Biochemist: The target is lysozyme, and we start from an 84-residue minibinder. All the structures and binding outcomes we discuss are computed predictions; none has been measured.

Target, lysozyme: MIDIEQLKADLRRDEGTRAKPYRDTVGKLTIGVGRNLDDVGLVPGEIELLLSNDTHTVVAALNQHCPWWVELPEPQGRALANMCFNLGVTRLLGFKKMLAALEARQFHTAADEALDSKWARQVKGRATRIAALYRTT

Starting binder, the first template: DEREAERRRLYRDFLQSMRNAVELLKKRGFPDSVIRKAAKRSRRLFYRALRAAERGKDGYYATNFALFNIRMYRRAKRLRRRLR

Predicted structure:
Amino acid sequence: MIDIEQLKADLRRDEGTRAKPYRDTVGKLTIGVGRNLDDVGLVPGEIELLLSNDTHTVVAALNQHCPWWVELPEPQGRALANMCFNLGVTRLLGFKKMLAALEARQFHTAADEALDSKWARQVKGRATRIAALYRTT
Amino acid sequence: DEREAERRRLYRDFLQSMRNAVELLKKRGFPDSVIRKAAKRSRRLFYRALRAAERGKDGYYATNFALFNIRMYRRAKRLRRRLR
Repeated sequence: MIDIEQLKADLRRDEGTRAKPYRDTVGKLTIGVGRNLDDVGLVPGEIELLLSNDTHTVVAALNQHCPWWVELPEPQGRALANMCFNLGVTRLLGFKKMLAALEARQFHTAADEALDSKWARQVKGRATRIAALYRTT
Repeated sequence: DEREAERRRLYRDFLQSMRNAVELLKKRGFPDSVIRKAAKRSRRLFYRALRAAERGKDGYYATNFALFNIRMYRRAKRLRRRLR
């Protein structure tokens, strides 16, 4: 009967552990401990774990940089979190007029500021949906 | 190891977020007794969830730990309402 923990240790040694994607010896996109992304990819449980981690990161960033966001109505809070997920917190914090408007509960102004951006022109329909959430009464 | 480093990162992020939530509650005029009670409960619930995640198969990210700070804010509002 095999020792699974020893097998994991051997695999970490032999495959390496990589947090960033790389090309293996035959050119396959690979990550982690020898996970072939091209041929294997991710399974549903792994996808859900990544989404959970990424939503935690967004909420933690908003708690840290925009602590007033917890007072937003649900649609506006969800829109802000969605936008933060897409942009990352650093680029989100550059939306100074939008964030000031959200904090002041000037939600139509916040929607206008979100739409008046290079980001909105790049993501198109997503920006329209986020602006609609900001405008929800 | 990597699990312990992740546990420390989650705890650090939780404490920073809780500090920010306490500061917001102070700015909103919440009584200190209400703030301390809500913070104490949030910390206790965070540790319970952390220990449960460590015992589970899904690891630390099965629960969004940052939600404890949002729940802290909501609890403080509830406690303040009962004082009025």

The first mutant has one change, Ala62 to Asp, in the loop before the binder's helix 3. What does Ala62 do in the template, and what happens with Asp there?

Structural biologist: Ala62 has no steady contact with the target. The change is predicted to be damaging, so the template stays as it was. Asp62 touches nothing steadily either, but its neighbors suffer: the binder's Tyr61 loses the target's Leu49, Asn64 loses His56, and Ala66 loses Ala60. In their place, the binder's Asn69 gains only a contact with the target's Asn63. A plausible reading is that a charged side chain here disturbs the loop around it.

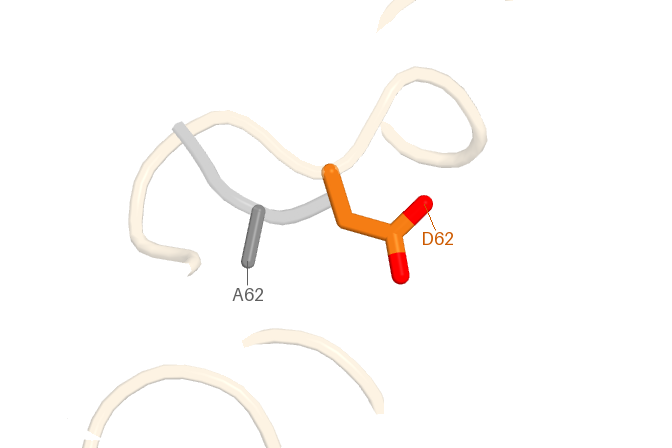
Close-up of Ala62 to Asp, with the old side chain in gray and the new one in orange; the target is colored blue in these views, but none of its residues is close enough to be drawn. Here and below, any dashes link polar atoms that lie close in one sampled model; the text counts only contacts that most of the models share.

Biochemist: Next is a double mutant in the binder's helix 1: Gln16 to Arg and Arg28 to Gln. What is at stake?

Structural biologist: In the template, Gln16 lies against the target's Gln64, and Arg28 forms a salt bridge with the target's Glu71. The pair is predicted to be strongly deleterious, and the template is kept. The model gives no reliable placement for the mutant, so there are no new contacts to read. Gln28 is uncharged and cannot replace the salt bridge, which probably contributes, but the two changes came together and their shares can't be separated.

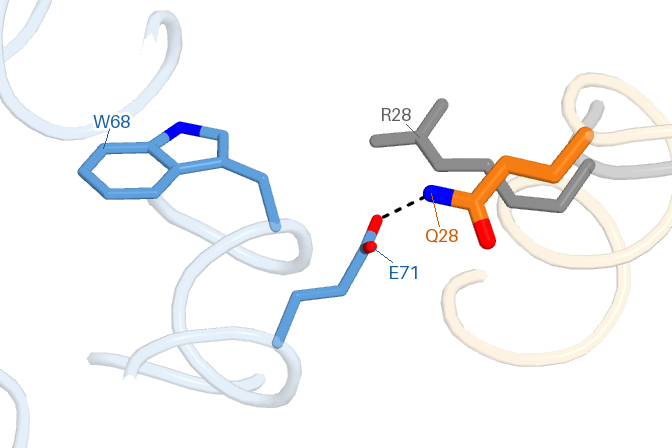
Close-up of Arg28 to Gln, with the target's Trp68 and Glu71.

Biochemist: Now a single change further along helix 1, Leu24 to Pro. What does Leu24 contact?

Structural biologist: It rests against the target's Trp68 and Glu71. The mutant is strongly disfavored by the calculation, and the template doesn't change. Again the binder can't be placed with confidence. Proline lacks the backbone N–H that helices normally use, so the likely trouble is a disturbed helix as well as a lost leucine side chain. This mutant can't tell us which matters more.

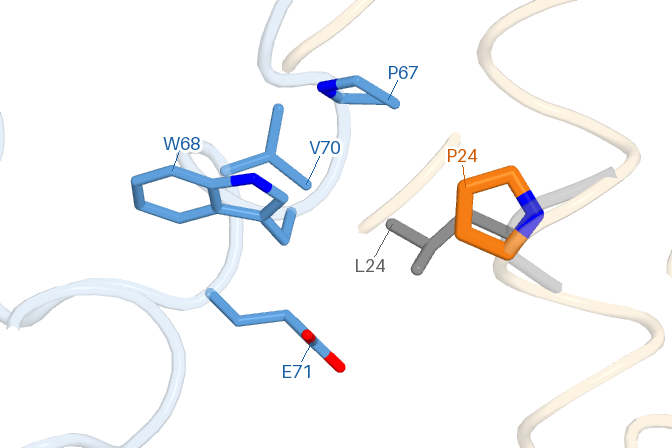
Close-up of Leu24 to Pro, the variant laid onto the earlier design's pose, with the target's Pro67, Trp68, Val70 and Glu71.

Biochemist: Another pair: Arg28 to His in helix 1, and Tyr61 to Asn in the loop before helix 3.

Structural biologist: Arg28 is the partner of the target's Glu71, while Tyr61 covers the target's Leu49 and Asn53. Together the changes are expected to give a much weaker binder, so neither is carried forward. No dependable pose comes out. Histidine is a less dependable positive charge than arginine, and asparagine is far smaller than tyrosine and not aromatic. Either loss could matter, and the pair doesn't say which dominates.

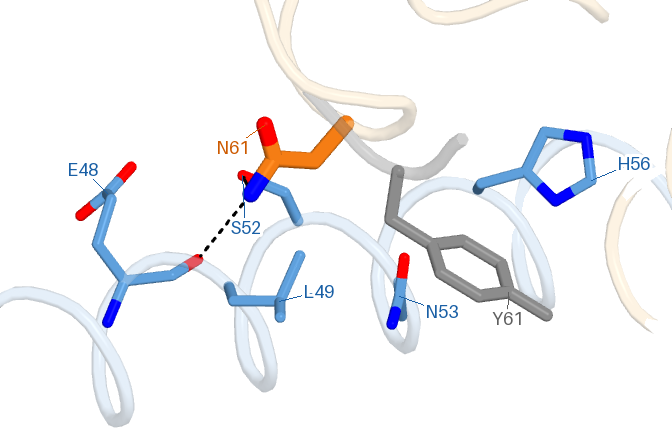
Close-up of Tyr61 to Asn, with the target's Glu48, Leu49, Ser52, Asn53 and His56.

Biochemist: The next mutant swaps one aromatic for another: Phe65 to Trp, at the beginning of helix 3.

Structural biologist: Phe65 only grazes the target's His56. Even so, the change is predicted to be damaging, and Phe65 stays in the template. The mutant's pose is uncertain, and so slight an original contact doesn't explain the result. Tryptophan's extra bulk may be hard to fit, but that is a guess.

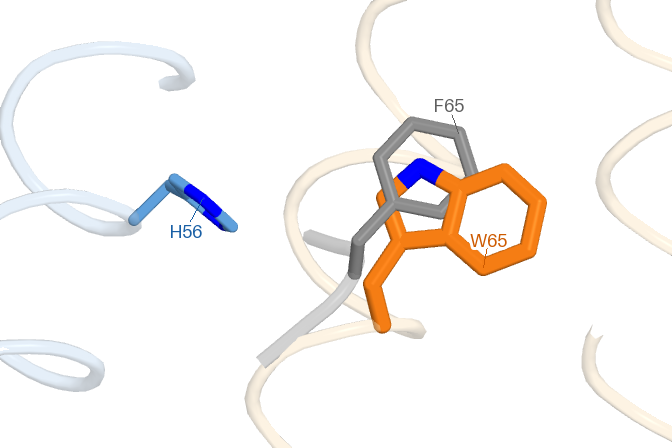
Close-up of Phe65 to Trp, with the target's His56.

Biochemist: Back to helix 1 for a double mutant, Asn20 to Trp with Arg28 to Tyr. What does Asn20 do?

Structural biologist: Its side chain hydrogen-bonds to the target's backbone at Asn63 and Gln64, and Arg28 again supplies the salt bridge to Glu71. The combination is predicted to be strongly deleterious, and the template holds. There is no trustworthy pose. Tyr28 has no positive charge to offer Glu71, and Trp20 is much larger than the asparagine it replaces. Both may hurt, though neither was tested alone.

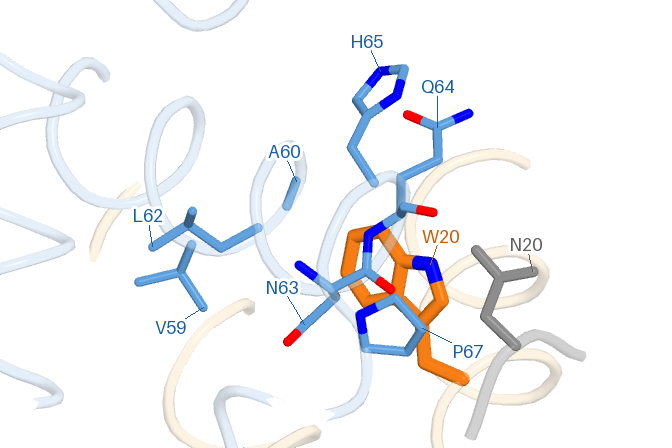
Close-up of Asn20 to Trp, the variant laid onto the earlier design's pose, with the target's Val59, Ala60, Leu62, Asn63, Gln64, His65 and Pro67.

Biochemist: Positions 16 and 20 now change together: Gln16 to Lys and Asn20 to Ala. That gives up the Asn20 hydrogen bonds you just described.

Structural biologist: It does, and Gln16's contact with the target's Gln64 is also in play. The mutant is predicted to be advantageous and becomes the new template, carrying both Lys16 and Ala20. Lys16 still lies along Gln64. Ala20 now sits against the target's Gln64 and Pro67, and the binder's Leu24 gains contact with Pro67 too. One inference is that small, nonpolar Ala20 allows a closer fit beside Pro67, which could outweigh the lost hydrogen bonds. The separate contribution of Lys16 is unknown.

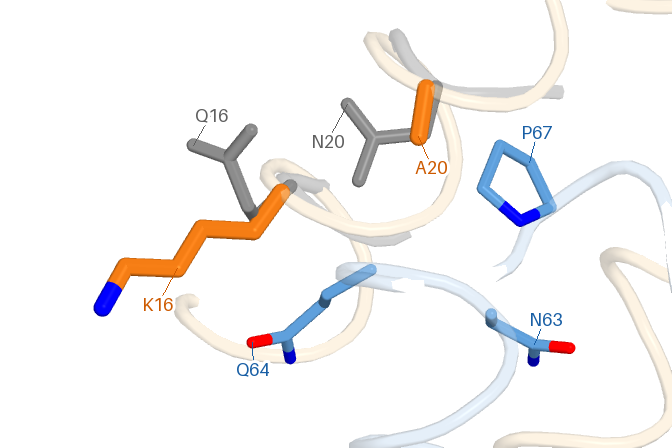
Close-up of Asn20 to Ala and Gln16 to Lys, with the target's Asn63, Gln64 and Pro67.

Biochemist: On that template, Ser17 to Tyr in helix 1. What surrounds Ser17?

Structural biologist: It lightly brushes the target's Ala60, Asn63 and Gln64. The change is predicted to be severely damaging, so Ser17 remains. The model finds no reliable pose with Tyr17. Serine is small and tyrosine is large, so the likeliest problem is that there isn't room for it between the helix and the target.

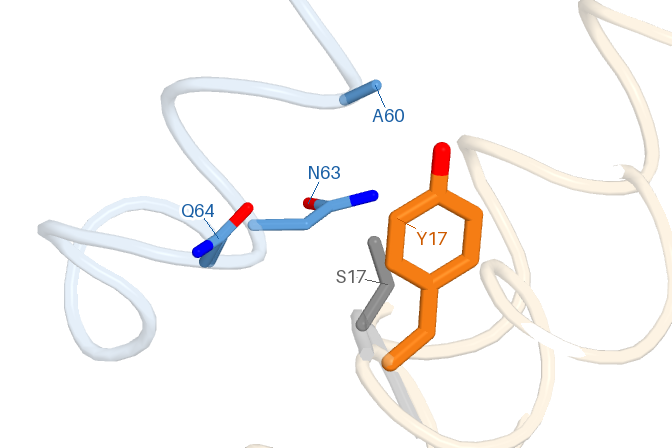
Close-up of Ser17 to Tyr, with the target's Ala60, Asn63 and Gln64.

Biochemist: The neighboring position is next, Ala21 to Ile, also an increase in size.

Structural biologist: Ala21 has no steady contact with the target. With isoleucine, the mutant is expected to be a stronger binder, and Ile21 joins the template. The new side chain reaches the target's Pro67 and Val70. This is a single change, so the gain belongs to it, and added nonpolar contact with nonpolar residues is a reasonable explanation.

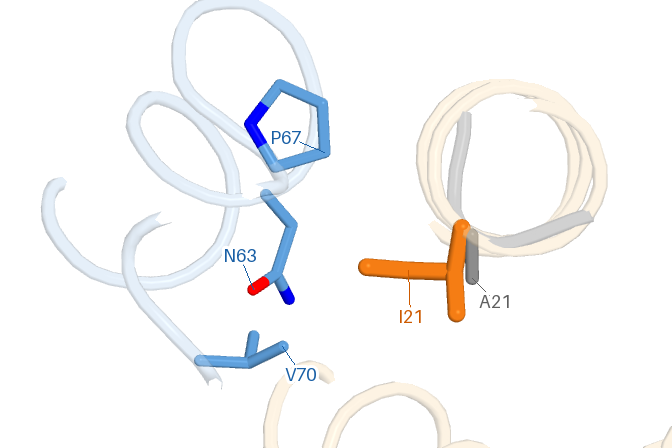
Close-up of Ala21 to Ile, with the target's Asn63, Pro67 and Val70.

Biochemist: Then another small-to-larger change, Ala66 to Leu, in helix 3.

Structural biologist: Ala66 nestles against the target's Val59 and Ala60, and its backbone hydrogen-bonds to the target's Asn63. The change is disfavored by the calculation, and Ala66 is retained. Leu66 does touch His56, Val59 and Ala60, but the backbone hydrogen bond is gone. Elsewhere, Asp13 exchanges its backbone hydrogen bond to Gln64 for a side-chain one to His56, Ser17 gains a hydrogen bond to Asn63, Ala20 loses Pro67 and Asn64 loses His56. Leucine's extra size probably forces this rearrangement, so more contact at one position doesn't guarantee a better interface.

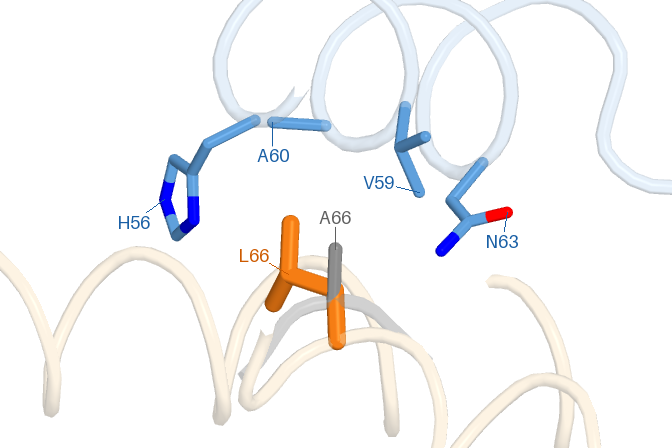
Close-up of Ala66 to Leu, with the target's His56, Val59, Ala60 and Asn63.

Biochemist: Further along helix 3, Tyr73 to Lys. What would be given up?

Structural biologist: Tyr73 covers the target's Val70 and Glu71 and also hydrogen-bonds to Glu71. The mutant is predicted to be strongly deleterious, and the template is unchanged. Lys73 has no steady contact, and the whole binder shifts. Tyr60 picks up His56, but Tyr61 lets go of Leu49 and Asn53, and the salt bridge from Lys27 to the target's Glu103 disappears. Lysine's positive charge might seem suited to Glu71, yet the model shows no such pairing. The loss of the aromatic ring's contacts is the likelier cause.

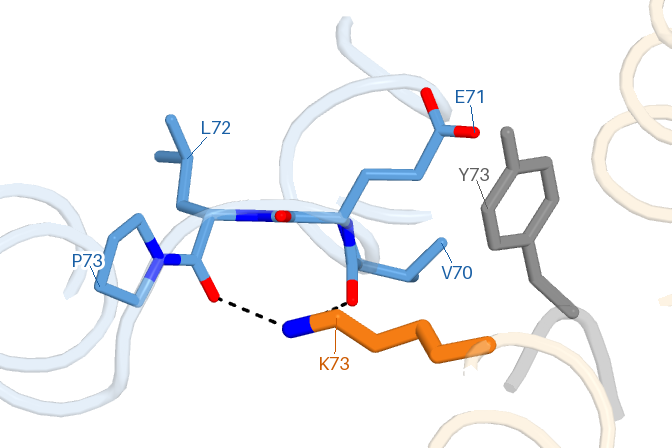
Close-up of Tyr73 to Lys, the old binder laid onto the new pose, with the target's Val70, Glu71, Leu72 and Pro73.

Biochemist: A double mutant puts methionine at two places: Arg9 to Met in helix 1 and Tyr61 to Met in the loop.

Structural biologist: Arg9 just skims the target's Asn53 and Thr57, while Tyr61 sits firmly on Leu49 and Asn53. The pair is predicted to be damaging and isn't adopted. Met9 has no steady contact, Met61 merely grazes Ser52 and Asn53, and Asp13's backbone hydrogen bond to Gln64 is lost. Methionine is nonpolar but not aromatic, so it may be a poor stand-in for Tyr61, although Arg9 changed at the same time.

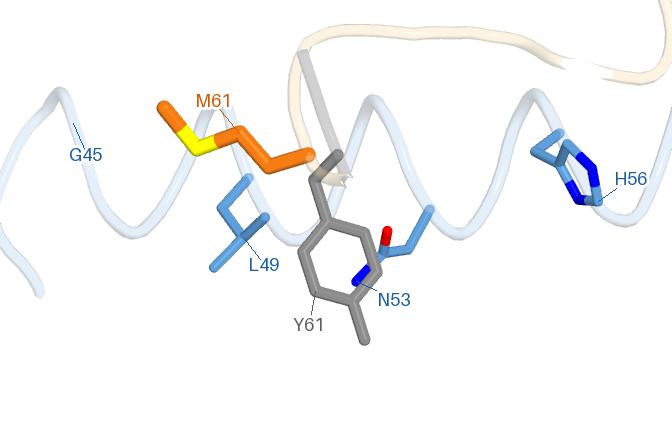
Close-up of Tyr61 to Met, with the target's Gly45, Leu49, Asn53 and His56.

Biochemist: Next, two changes in helix 1: Glu6 to Leu, and Ile21 to Arg at the position that gained isoleucine.

Structural biologist: Glu6 makes only a glancing contact with the target's Asn53; Ile21 lies on Pro67 and Val70. The mutant is expected to be a much weaker binder, and the template keeps both residues. Leu6 has no steady contact. Arg21 looks busy: its side chain hydrogen-bonds to Asn63 and to the backbone of Pro67, and it still touches Val70. Asp13's backbone hydrogen bond to Gln64 is lost, however. Placing a charge against a largely nonpolar patch may cost more than those hydrogen bonds return, but Glu6 to Leu could share the blame.

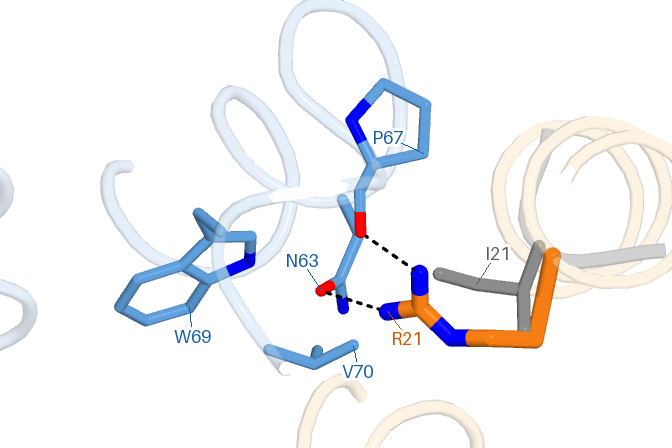
Close-up of Ile21 to Arg, with the target's Asn63, Pro67, Trp69 and Val70.

Biochemist: Now two positions away from the main contacts: Arg12 to Glu in helix 1 and Thr63 to Pro in the loop.

Structural biologist: Neither original residue has a steady contact with the target. Still, the pair is predicted to be deleterious, and the template stands. Glu12 touches nothing, and Pro63 only skims His56. Ser17 gains a hydrogen bond to Asn63 and Leu67 reaches Val59, but Asp13 loses its backbone hydrogen bond to Gln64, Lys27 its salt bridge to Glu103, and Tyr61 its contact with Asn53. The effect seems indirect. Proline may stiffen the loop unfavorably, or the reversed charge at 12 may matter; the pair can't settle it.

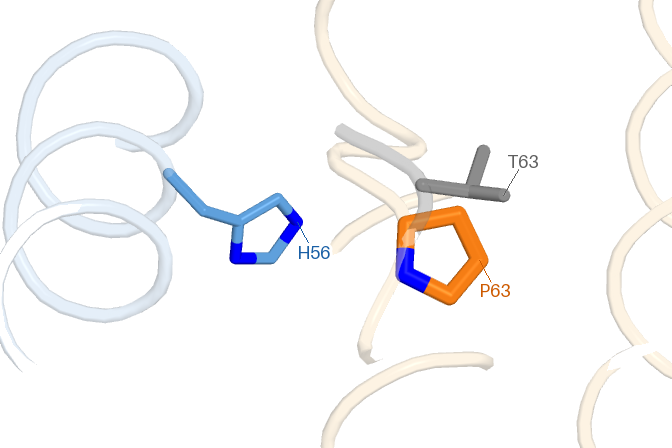
Close-up of Thr63 to Pro, with the target's His56.

Biochemist: A proline in helix 3 follows: Asn69 to Pro, together with Ile70 to Val.

Structural biologist: Asn69 scarcely meets the target's Asn63, and Ile70 lies against Trp69 and Val70. Together the changes are predicted to be beneficial, and both enter the template. Pro69 keeps the faint contact with Asn63, while Val70 touches the target's Val70 but no longer Trp69. In helix 1, Ser17 gains a hydrogen bond to Asn63, and Ile21 moves from Pro67 and Val70 to Asn63. Asp13's backbone hydrogen bond to Gln64 is lost. These gains and losses don't clearly explain the improvement, and neither change can claim it alone.

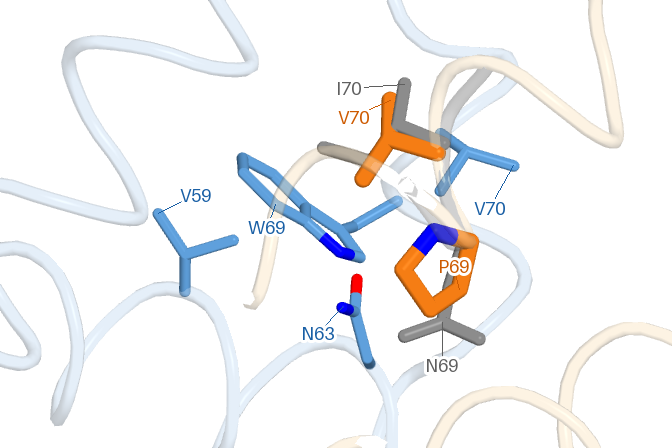
Close-up of Ile70 to Val and Asn69 to Pro, with the target's Val59, Asn63, Trp69 and Val70.

Biochemist: Position 17 again, this time Ser17 to Phe on the updated template.

Structural biologist: Ser17 now both touches and hydrogen-bonds to the target's Asn63. The change is predicted to be severely damaging, and serine stays. Phe17 does contact Ala60, Asn63 and Gln64, and Ile21 regains Val70. But the hydrogen bond at 17 is gone, Arg9 loses its hydrogen bond to Asn53, Leu10 loses His56, and Asp13 loses Ala60. As with tyrosine, a bulky ring here probably pushes neighboring contacts apart.

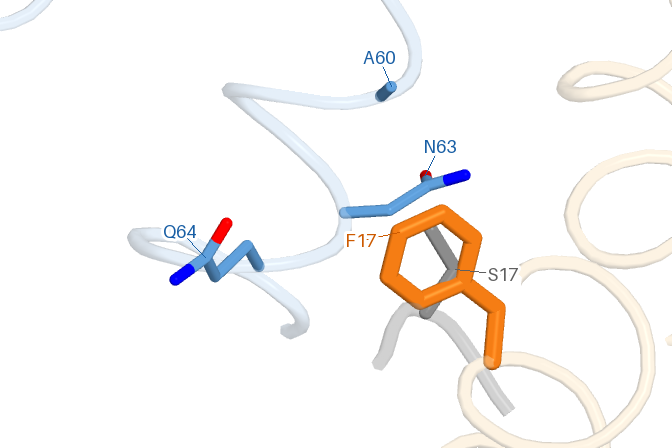
Close-up of Ser17 to Phe, with the target's Ala60, Asn63 and Gln64.

Biochemist: And a pair at the edges: Arg9 to Gln in helix 1 and Arg74 to His in helix 3.

Structural biologist: In this template Arg9 hydrogen-bonds to the target's Asn53 and His56, while Arg74 has no steady contact. The mutant is predicted to be neutral, about level with the template, so neither change is taken up. Gln9 loses the hydrogen bonds, and His74 gains one to the backbone of the target's Val70. That exchange may roughly balance.

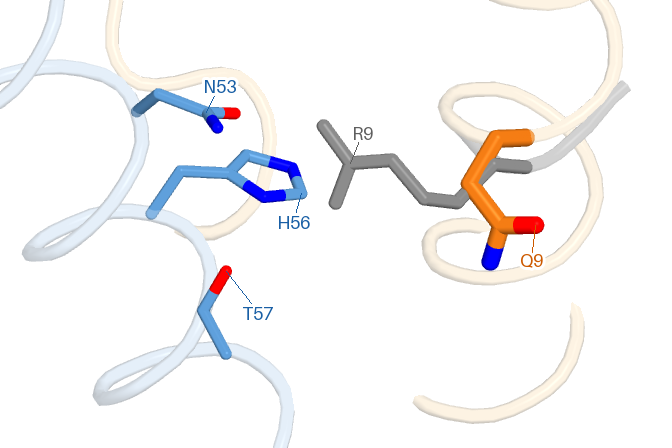
Close-up of Arg9 to Gln, with the target's Asn53, His56 and Thr57.

Biochemist: So which design finishes as the best?

Structural biologist: The template carrying Lys16, Ala20, Ile21, Pro69 and Val70. It is predicted to be a far stronger binder than the starting design, with a confidently modelled interface.

Best design: DEREAERRRLYRDFLKSMRAIVELLKKRGFPDSVIRKAAKRSRRLFYRALRAAERGKDGYYATNFALFPVRMYRRAKRLRRRLR

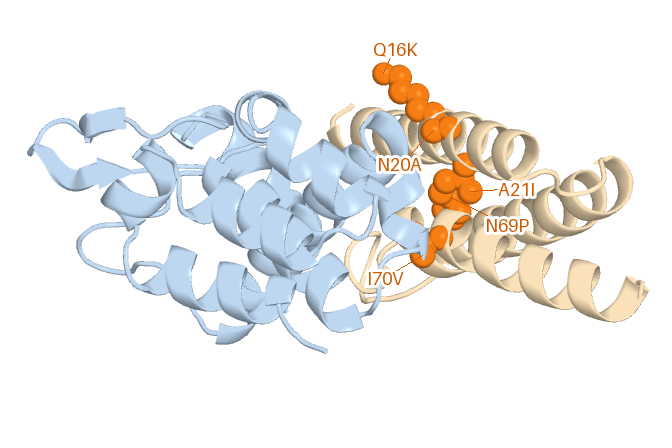
The whole final complex, with the target in pale blue, the binder in pale orange, and the side chains that differ from the start shown as orange spheres.

Biochemist: What, then, does this target want from a binder?

Structural biologist: The predictions favor two binder helices and the loop before helix 3 gripping the target's stretch from Leu49 to Glu71. In helix 1, keep position 17 small: both large aromatics tried there are strongly disfavored. Position 21 favors a nonpolar isoleucine over alanine, while arginine fares badly in a pair. Alanine at 20 and lysine at 16 are favored together. Keep Leu24 against Pro67, Trp68 and Glu71, and avoid proline there.

Arg28 is best left to pair with Glu71. All three replacements sit in strongly damaging mutants, though always beside another change. Tyr73 has clearer support, since lysine alone is severely damaging; an aromatic that can also hydrogen-bond to Glu71 suits the site. Tyr61 appears to want its aromatic ring over Leu49 and Asn53, although both replacements came in pairs.

In helix 3, position 66 favors alanine over leucine, and Pro69 with Val70 is favored as a pair. Arg9 looks more negotiable, at least when Arg74 becomes histidine. Finally, don't assume that residues with little contact are free to change: Ala62 to Asp and Phe65 to Trp are both predicted to be damaging. Nor is a new contact proof of progress, as Leu66 and Phe17 show.